# Shaping a minibinder against the small subunit of acetolactate synthase

The target was the small subunit of a bacterial acetolactate synthase: MRRQALSLLVENNPGVTSRISGLFSRRGFNIDSFSSGVTADPRYTRITIVASGDEQVLEQIEKQLAKLEDVLDIKKLEPGLSVCRELIMIKIRALDTQRQAVMNVTEIFHGKIVDVTHDSMIIELIGTQDKLDKFIDLLSGYEILELARTGITGLTRGSDDVVMLD

The starting design was an 88-residue minibinder: SEYEEIIDRLLDLIASGAGIEPPEPEALQLVREAMDLIEEYVSPGDVEHVRELAELIRKLLKFNLTPETRSTAEEVLAMAEEFIRENQ

In silico complex, binder last:
Amino acid sequence: MRRQALSLLVENNPGVTSRISGLFSRRGFNIDSFSSGVTADPRYTRITIVASGDEQVLEQIEKQLAKLEDVLDIKKLEPGLSVCRELIMIKIRALDTQRQAVMNVTEIFHGKIVDVTHDSMIIELIGTQDKLDKFIDLLSGYEILELARTGITGLTRGSDDVVMLD
Amino acid sequence: SEYEEIIDRLLDLIASGAGIEPPEPEALQLVREAMDLIEEYVSPGDVEHVRELAELIRKLLKFNLTPETRSTAEEVLAMAEEFIRENQ
């Protein structure tokens, strides 16, 4: 079982997201994460999808996505050849006596404390999924009240594979 | 890849070191510098980057570490040294 991040350049049309999710649903593919945002050219949206499966399943996912008319380009976001990042916000129950310990851990991981009350804290953290998952595990000793994740976004490194658009 | 395994184990070390008690300020600063180094890197697999990581770990090993943190640090250092030898 492997995880693969795919960067899709798609036309910024109504229903594109629905068509992509429908493809996954109809074929029984699992989406581990999904992020979407308009590019510098507002005619287009970049979608990052993380899916899991064996190699044959992952090939099928890529092939099926390529058949969609709205999909102009698909790239694999391979480790070492891509930059991938995610933002999380995690709300924990933390008492006044625990606050300094949370602040110390947050500083080490380059996170930000974005809310503090008498019995809770919200921490924002940006990074690779490995960094974020280890931070979440480290905080699992606290009661996690809520966790919000954007899913990863990413680009391949360099300029050799850039799609020219007119 | 071998580089990605080094980074994954280094993140384990950082997580372990973030919980050192009683905290030793110099050791915690080295843990912070390790995270800084992971995040400043632009080109994965650069052997000079791995040399800098190894130097930080050698400094960290001079402190009184928990057995878990010391074991992780020694493992990452060994992986880093092997990577350096292979990539000279």
């Amino acid at each position: 079982m492997r995880r693969q991040a795919l960067s899709l350049l798609v036309e910024n049309n109504p229903g594109v997201t629905s068509r992509i999710s429908g493809l996954f649903s109809r074929r029984g593919f699992n989406i581990d994460s999904f992020s979407s945002g308009v590019t510098a050219d507002p005619r287009y949206t970049r979608i990052t999808i993380v899916a899991s499966g064996d190699e044959q399943v992952l090939e099928q996912i890529e092939k099926q996505l390529a058949k969609l008319e709205d999909v102009l380009d698909i790239k694999k976001l391979e480790p070492g050849l891509s930059v991938c990042r995610e933002l999380i916000m995690i709300k924990i129950r933390a008492l006044d006596t625990q606050r300094q310990a949370v602040m110390n851990v947050t500083e080490i991981f380059h996170g930000k404390i974005v809310d503090v009350t008498h019995d809770s804290m919200i921490i924002e953290l940006i990074g690779t999924q490995d960094k974020l998952d280890k931070f979440i595990d480290l905080l699992s000793g606290y009661e996690i009240l809520e966790l919000a994740r954007t899913g990863i976004t990413g680009l391949t490194r360099g300029s050799d594979d850039v799609v020219m658009l007119d | 890849s071998e580089y990605e395994e080094i980074i994954d184990r280094l993140l384990d070390l950082i997580a372990s070191g973030a919980g050192i008690e009683p905290p030793e300020p110099e050791a915690l600063q080295l843990v912070r510098e390790a995270m800084d180094l992971i995040e400043e890197y632009v080109s994965p697999g650069d052997v000079e980057h791995v040399r800098e990581l190894a130097e930080l770990i050698r400094k960290l090993l001079k402190f009184n570490l928990t057995p878990e943190t010391r074991s992780t640090a020694e493992e990452v250092l060994a992986m880093a040294e092997e990577f350096i030898r292979e990539n000279q």

The site centered on two helical stretches of the target. One offered hydrophobic I108 and F109, flanked by acidic E107 and the loop residue H110, and the other carried charged D130, K131 and K134. From the binder's first helix, L11 lay against that charged trio, I14 against F109 and A18 against I108. From its second, M35 nestled among F109, H110 and K131, while R32 and E39 formed salt bridges with E107 and K131, respectively.

Every structure and every effect on binding described here was a computational prediction, not a measurement. Each variant was built on the best design so far, the incumbent, and compared with it. All replacements were in the binder, and residues numbered above 88 always belong to the target.

## 1. L11P, A18S and P44V

Together, L11P, A18S and P44V were predicted to impair binding severely. Binder L11 had rested on target D130, K131 and K134, A18 on I108, and P44 on target G80, but the variant could not be placed reliably. Proline lacks the backbone hydrogen bond donor a helix needs, making L11P a natural suspect, though it was not tested alone.

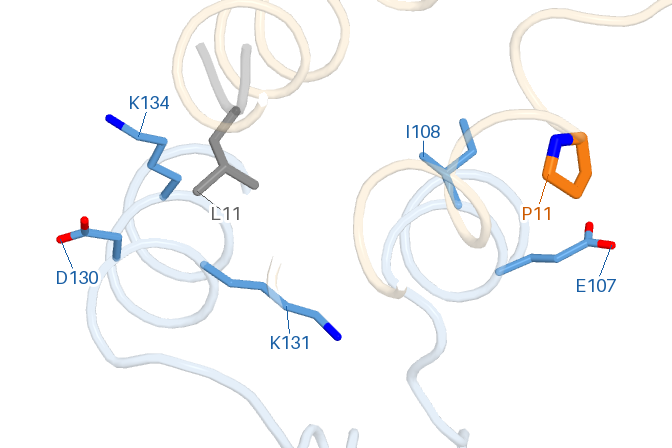
L11P laid onto the incumbent's pose, with the old side chain gray, the new one orange and target residues, including D130, K131 and K134, blue. Throughout, dashed lines are the polar contacts of just the one model drawn; the text counts only contacts that most of the models share.

## 2. V31L

The single replacement V31L was predicted to strengthen binding. Valine, in the second helix, had only grazed target I108, whereas the longer leucine packed against it, probably burying more hydrophobic surface. Binder L28 also gained contact with target N104, while D12 lost its packing on K134. This variant became the incumbent.

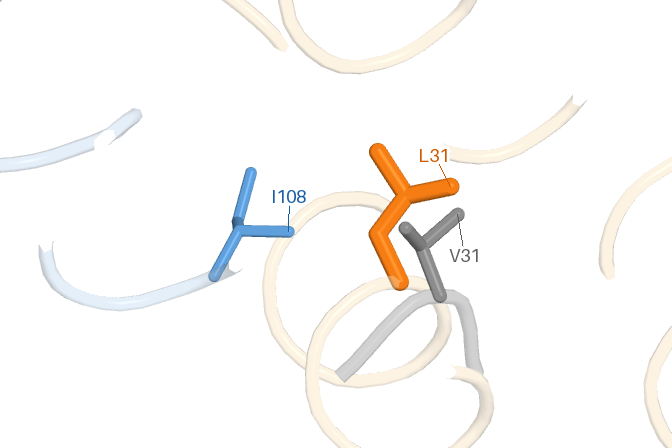
V31L beside target I108.

## 3. E21K and R32M

The pair E21K and R32M was inferior by the score. Loop position 21 made no lasting target contact in either form. Methionine at 32 still lay against target E107 and I108 and made a backbone hydrogen bond to H110, but the salt bridge to E107 disappeared, as did the packing of binder I14 on F109. Either loss may have contributed.

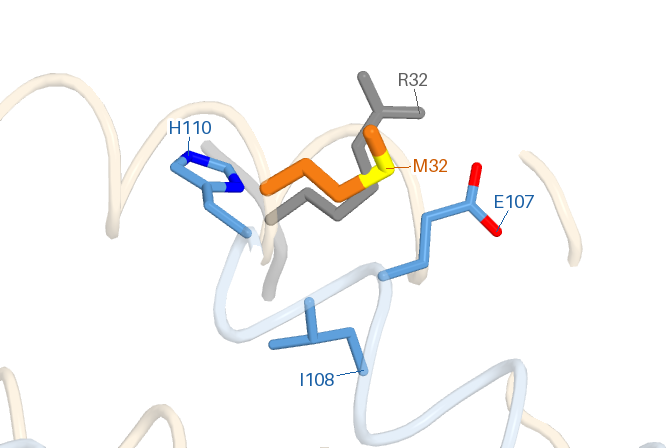
R32M with target E107, I108 and H110.

## 4. D12E

D12E left predicted binding about the same. The aspartate in the first helix had formed a salt bridge with target K134, which the longer glutamate merely brushed. That bridge apparently mattered little here, and the incumbent stayed.

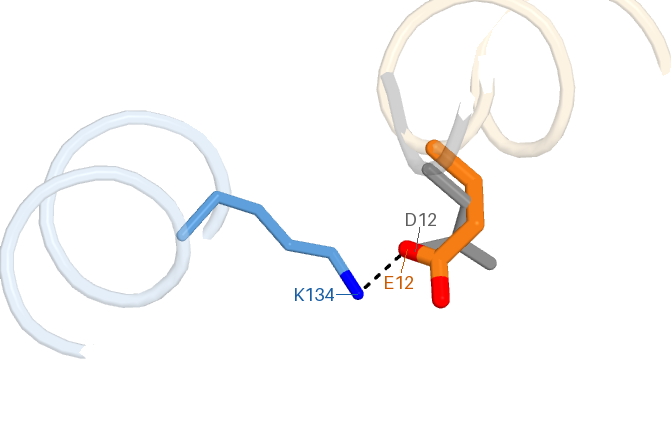
D12E next to target K134.

## 5. R32V and D36E

Combining R32V with D36E was predicted to weaken binding greatly. In the incumbent, R32 had paired with target E107 and packed against I108, and D36 had hydrogen-bonded to H110. No dependable complex emerged for the variant. Valine is short, uncharged and poorly suited to helices, a plausible liability, although the two effects were not separated.

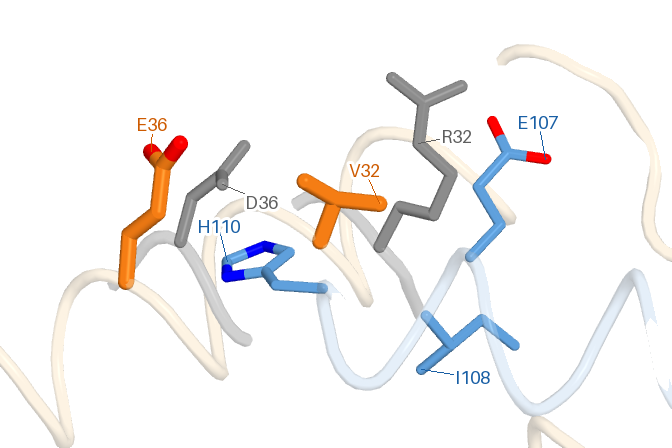
R32V and D36E near target E107, I108 and H110.

## 6. L11N, M35I and Y41D

The variant with L11N, M35I and Y41D was far inferior by the score, and its position on the target was uncertain. Three packing residues had changed at once: L11 against target D130, K131 and K134, M35 against F109, H110 and K131, and Y41 against R157. Two small polar side chains and a branched isoleucine may have covered those surfaces poorly.

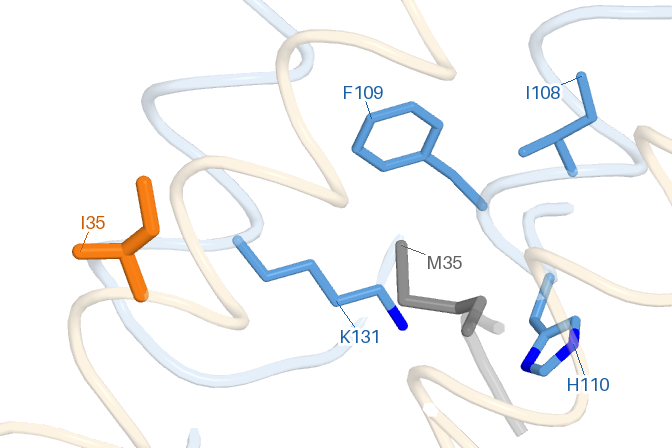
M35I laid onto the incumbent's pose, with target I108, F109, H110 and K131.

## 7. D8Q and M35F

D8Q with M35F was predicted to impair binding sharply, leaving no convincing bound arrangement. Glutamine removed a negative charge near target D130, which should in principle ease repulsion. Suspicion therefore fell on the rigid phenylalanine ring, which might not fit where flexible methionine had lain among target F109, H110 and K131.

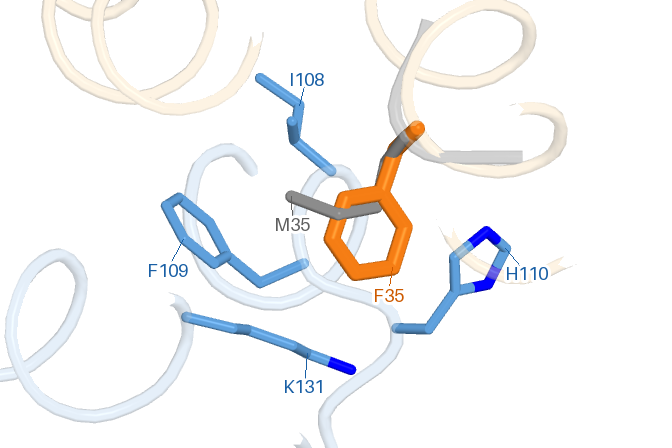
M35F beside target I108, F109, H110 and K131.

## 8. I14A, P22K and K62R

Introducing I14A, P22K and K62R was predicted to weaken binding substantially, and the variant's docking was unresolved. Of the original residues, only I14 had steadily touched the target, at F109. Alanine may have left a hydrophobic gap, though changes to the loop proline or the third helix could have acted through the binder's fold.

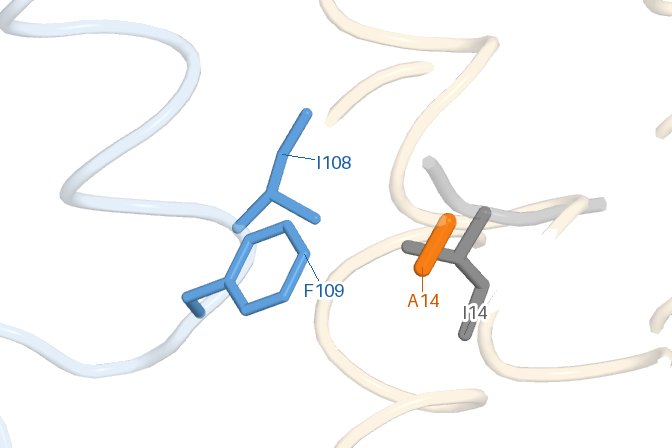
I14A with target I108 and F109.

## 9. L28K and L53I

L28K and L53I were jointly predicted to improve binding. Lysine at 28, in the second helix, preserved leucine's packing against target N104 and I108 while adding a hydrogen bond to N104 and a salt bridge to E107. Its long hydrocarbon stem and charged tip seemed well matched to this edge of the hydrophobic patch. Position 53, in the third helix, made no stable target contact, so L28K was the likelier contributor. Both were carried forward.

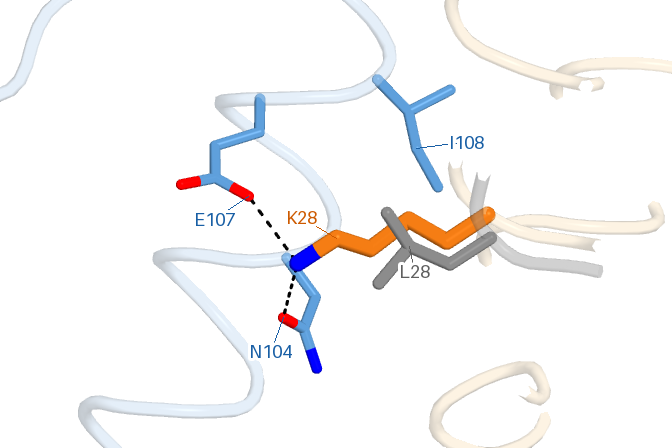
L28K among target N104, E107 and I108.

## 10. A15G and K28E

With A15G and K28E, the design was far inferior by the score. Glutamate at 28 retained the packing but lost the hydrogen bond and salt bridge, and its charge probably opposed target E107. Binder A15 had leaned on target K134, whereas glycine only skimmed F109 and L138 and may also have loosened the first helix.

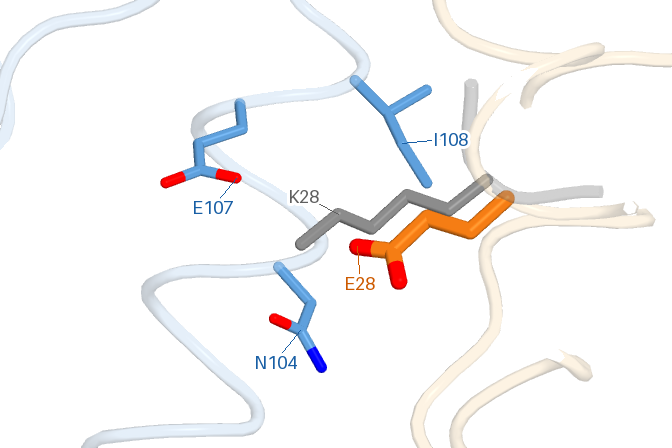
K28E with target N104, E107 and I108.

## 11. D12E and E39L

Pairing D12E with E39L was predicted to impair binding heavily. Binder E12 kept the salt bridge to target K134, but leucine at 39 gave up both the hydrogen bond to H110 and the bridge to K131, scarcely reaching target R85 and K131. Binder A15 and D36 also lost packing, while R32 gained some against H110. Since D12E alone had been neutral earlier, E39L was the probable cause.

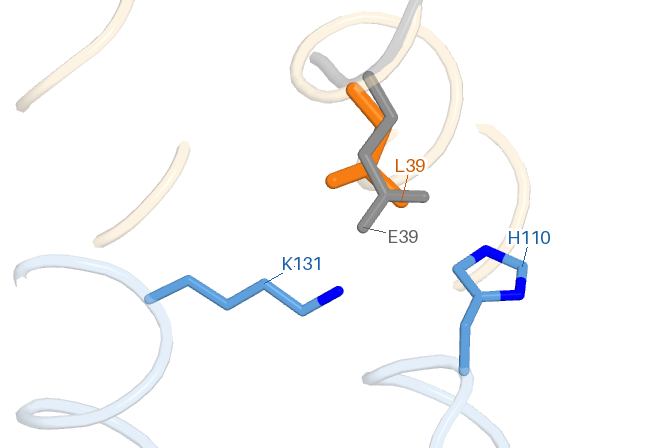
E39L near target H110 and K131.

## 12. I14V, I20V and D36E

The combination of I14V, I20V and D36E was superior by the score, and all three entered the incumbent. Local contacts did not explain why: V14 only grazed target I108 and F109, V20 had no steady partner, and E36 lost the hydrogen bond to H110. Elsewhere, however, binder E21 now touched target A101 and hydrogen-bonded to N104, and P23 packed against N104. The benefit may have come from this loop settling onto the target. Tolerance of D36E here also pointed toward R32V as the trouble in variant 5.

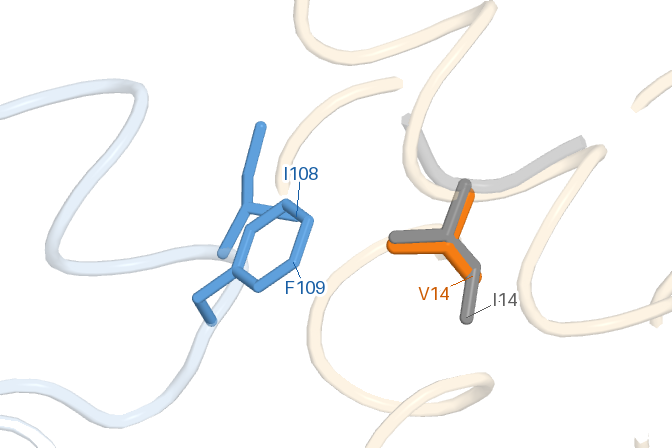
I14V beside target I108 and F109.

## 13. D8H, L11R and K28T

D8H, L11R and K28T together were predicted to weaken binding drastically, with no trustworthy placement on the target. Histidine removed the acid near target D130, but arginine brought positive charge to where leucine had lain against K131 and K134. Threonine could not reproduce lysine's salt bridge to target E107. The individual costs remained unknown.

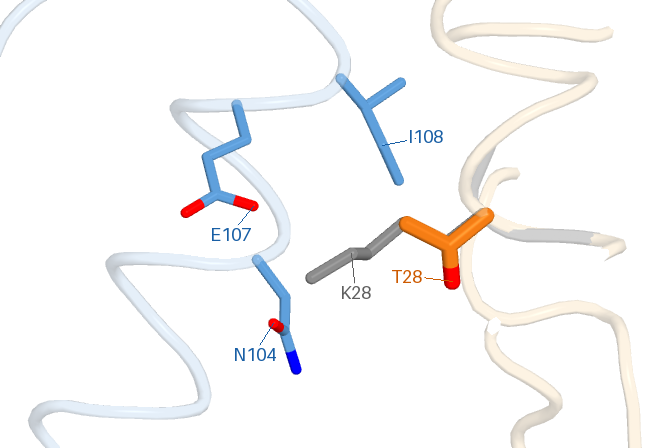
K28T laid onto the incumbent's pose, with target N104, E107 and I108.

## 14. A15E and M35H

The A15E and M35H variant was far inferior by the score and yielded no reliable complex. Both replacements put polar groups at nonpolar packing positions, A15 against target K134 and M35 against F109, H110 and K131. Isoleucine, phenylalanine and histidine at 35 had now all accompanied large losses, suggesting a preference for methionine's flexible, unbranched chain, though none was tried alone.

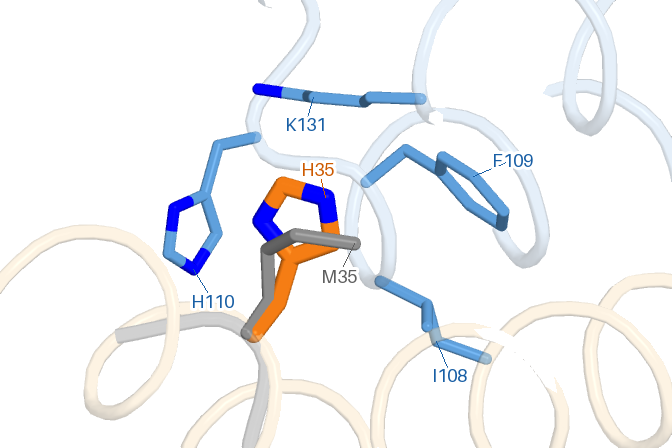
M35H laid onto the incumbent's pose, near target I108, F109, H110 and K131.

## 15. N64D and N87H

N64D and N87H made essentially no difference to predicted binding. Loop position 64 and position 87 in the fourth helix had no persistent target contact before or after, consistent with that result. Neither replacement was kept.

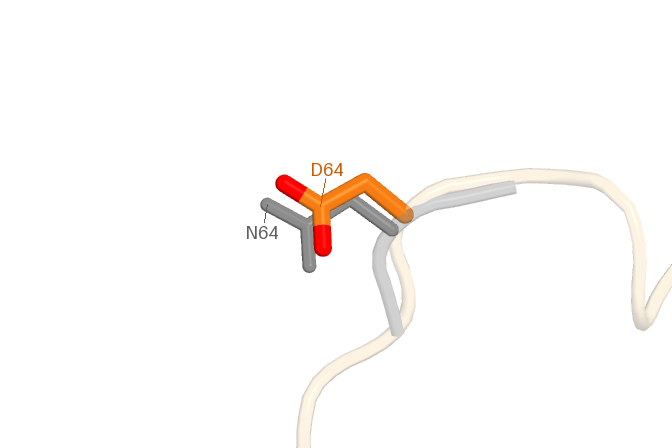
N64D, with no target residue close enough to draw.

## 16. Y41F

Y41F was about level with the incumbent by the score. Either ring at this loop position packed against target R157, suggesting that the tyrosine hydroxyl added little. The incumbent retained tyrosine.

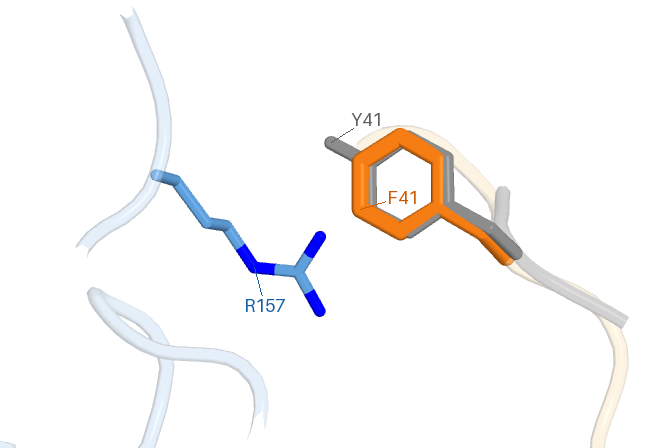
Y41F next to target R157.

## 17. V14I, A18N and P23S

The set V14I, A18N and P23S was predicted to impair binding greatly. Binder I14 regained packing on target F109, N18 touched V105 as well as I108, and R32 recovered a salt bridge to E107 that the incumbent lacked. However, S23 lost proline's contact with N104, E21 left A101 and N104, and A15 left K134. The loop's withdrawal plausibly outweighed the gains, mirroring variant 12.

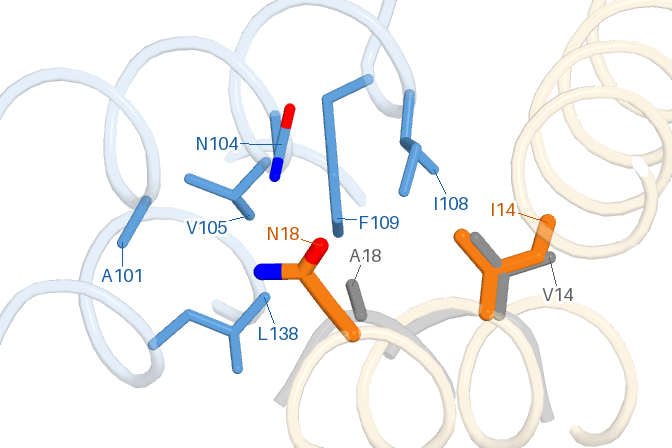
A18N and V14I with target residues including N104, V105, I108 and F109.

## The resulting design

Variant 12 was the best overall and far superior to the start by the score. It carried I14V, I20V, L28K, V31L, D36E and L53I.

Its sequence was: SEYEEIIDRLLDLVASGAGVEPPEPEAKQLLREAMELIEEYVSPGDVEHVREIAELIRKLLKFNLTPETRSTAEEVLAMAEEFIRENQ

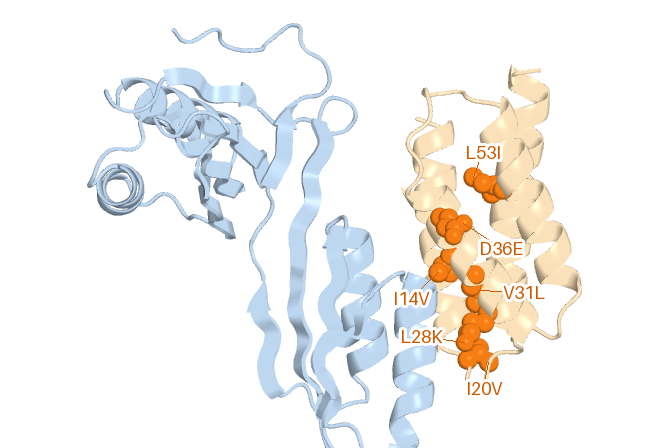
The final complex, with the target pale blue, the binder pale orange and side chains that differ from the start as orange spheres.

## What this target wants from a binder

The predictions favored a hydrophobic center: leucine at binder position 31 against target I108, methionine at 35 among F109, H110 and K131, and leucine at 11 along D130, K131 and K134, with small alanines nearby at 15 and 18. Of these preferences, only the one at 31 was isolated by a single replacement.

Around that center, they favored complementary charges and hydrogen bonds: lysine at 28 and arginine at 32 toward target E107, glutamate at 39 toward H110 and K131, and a loop that brought binder E21 and P23 onto N104. Position 12 accepted either acid, and position 41 either tyrosine or phenylalanine.

The predictions argued against proline or polar residues at 11, branched or ring-bearing side chains at 35, an acid at 28, and uncharged residues at 32 or 39. They also suggested judging the whole interface, since closer packing at 14 and 18 came with a much poorer result when the neighboring loop let go.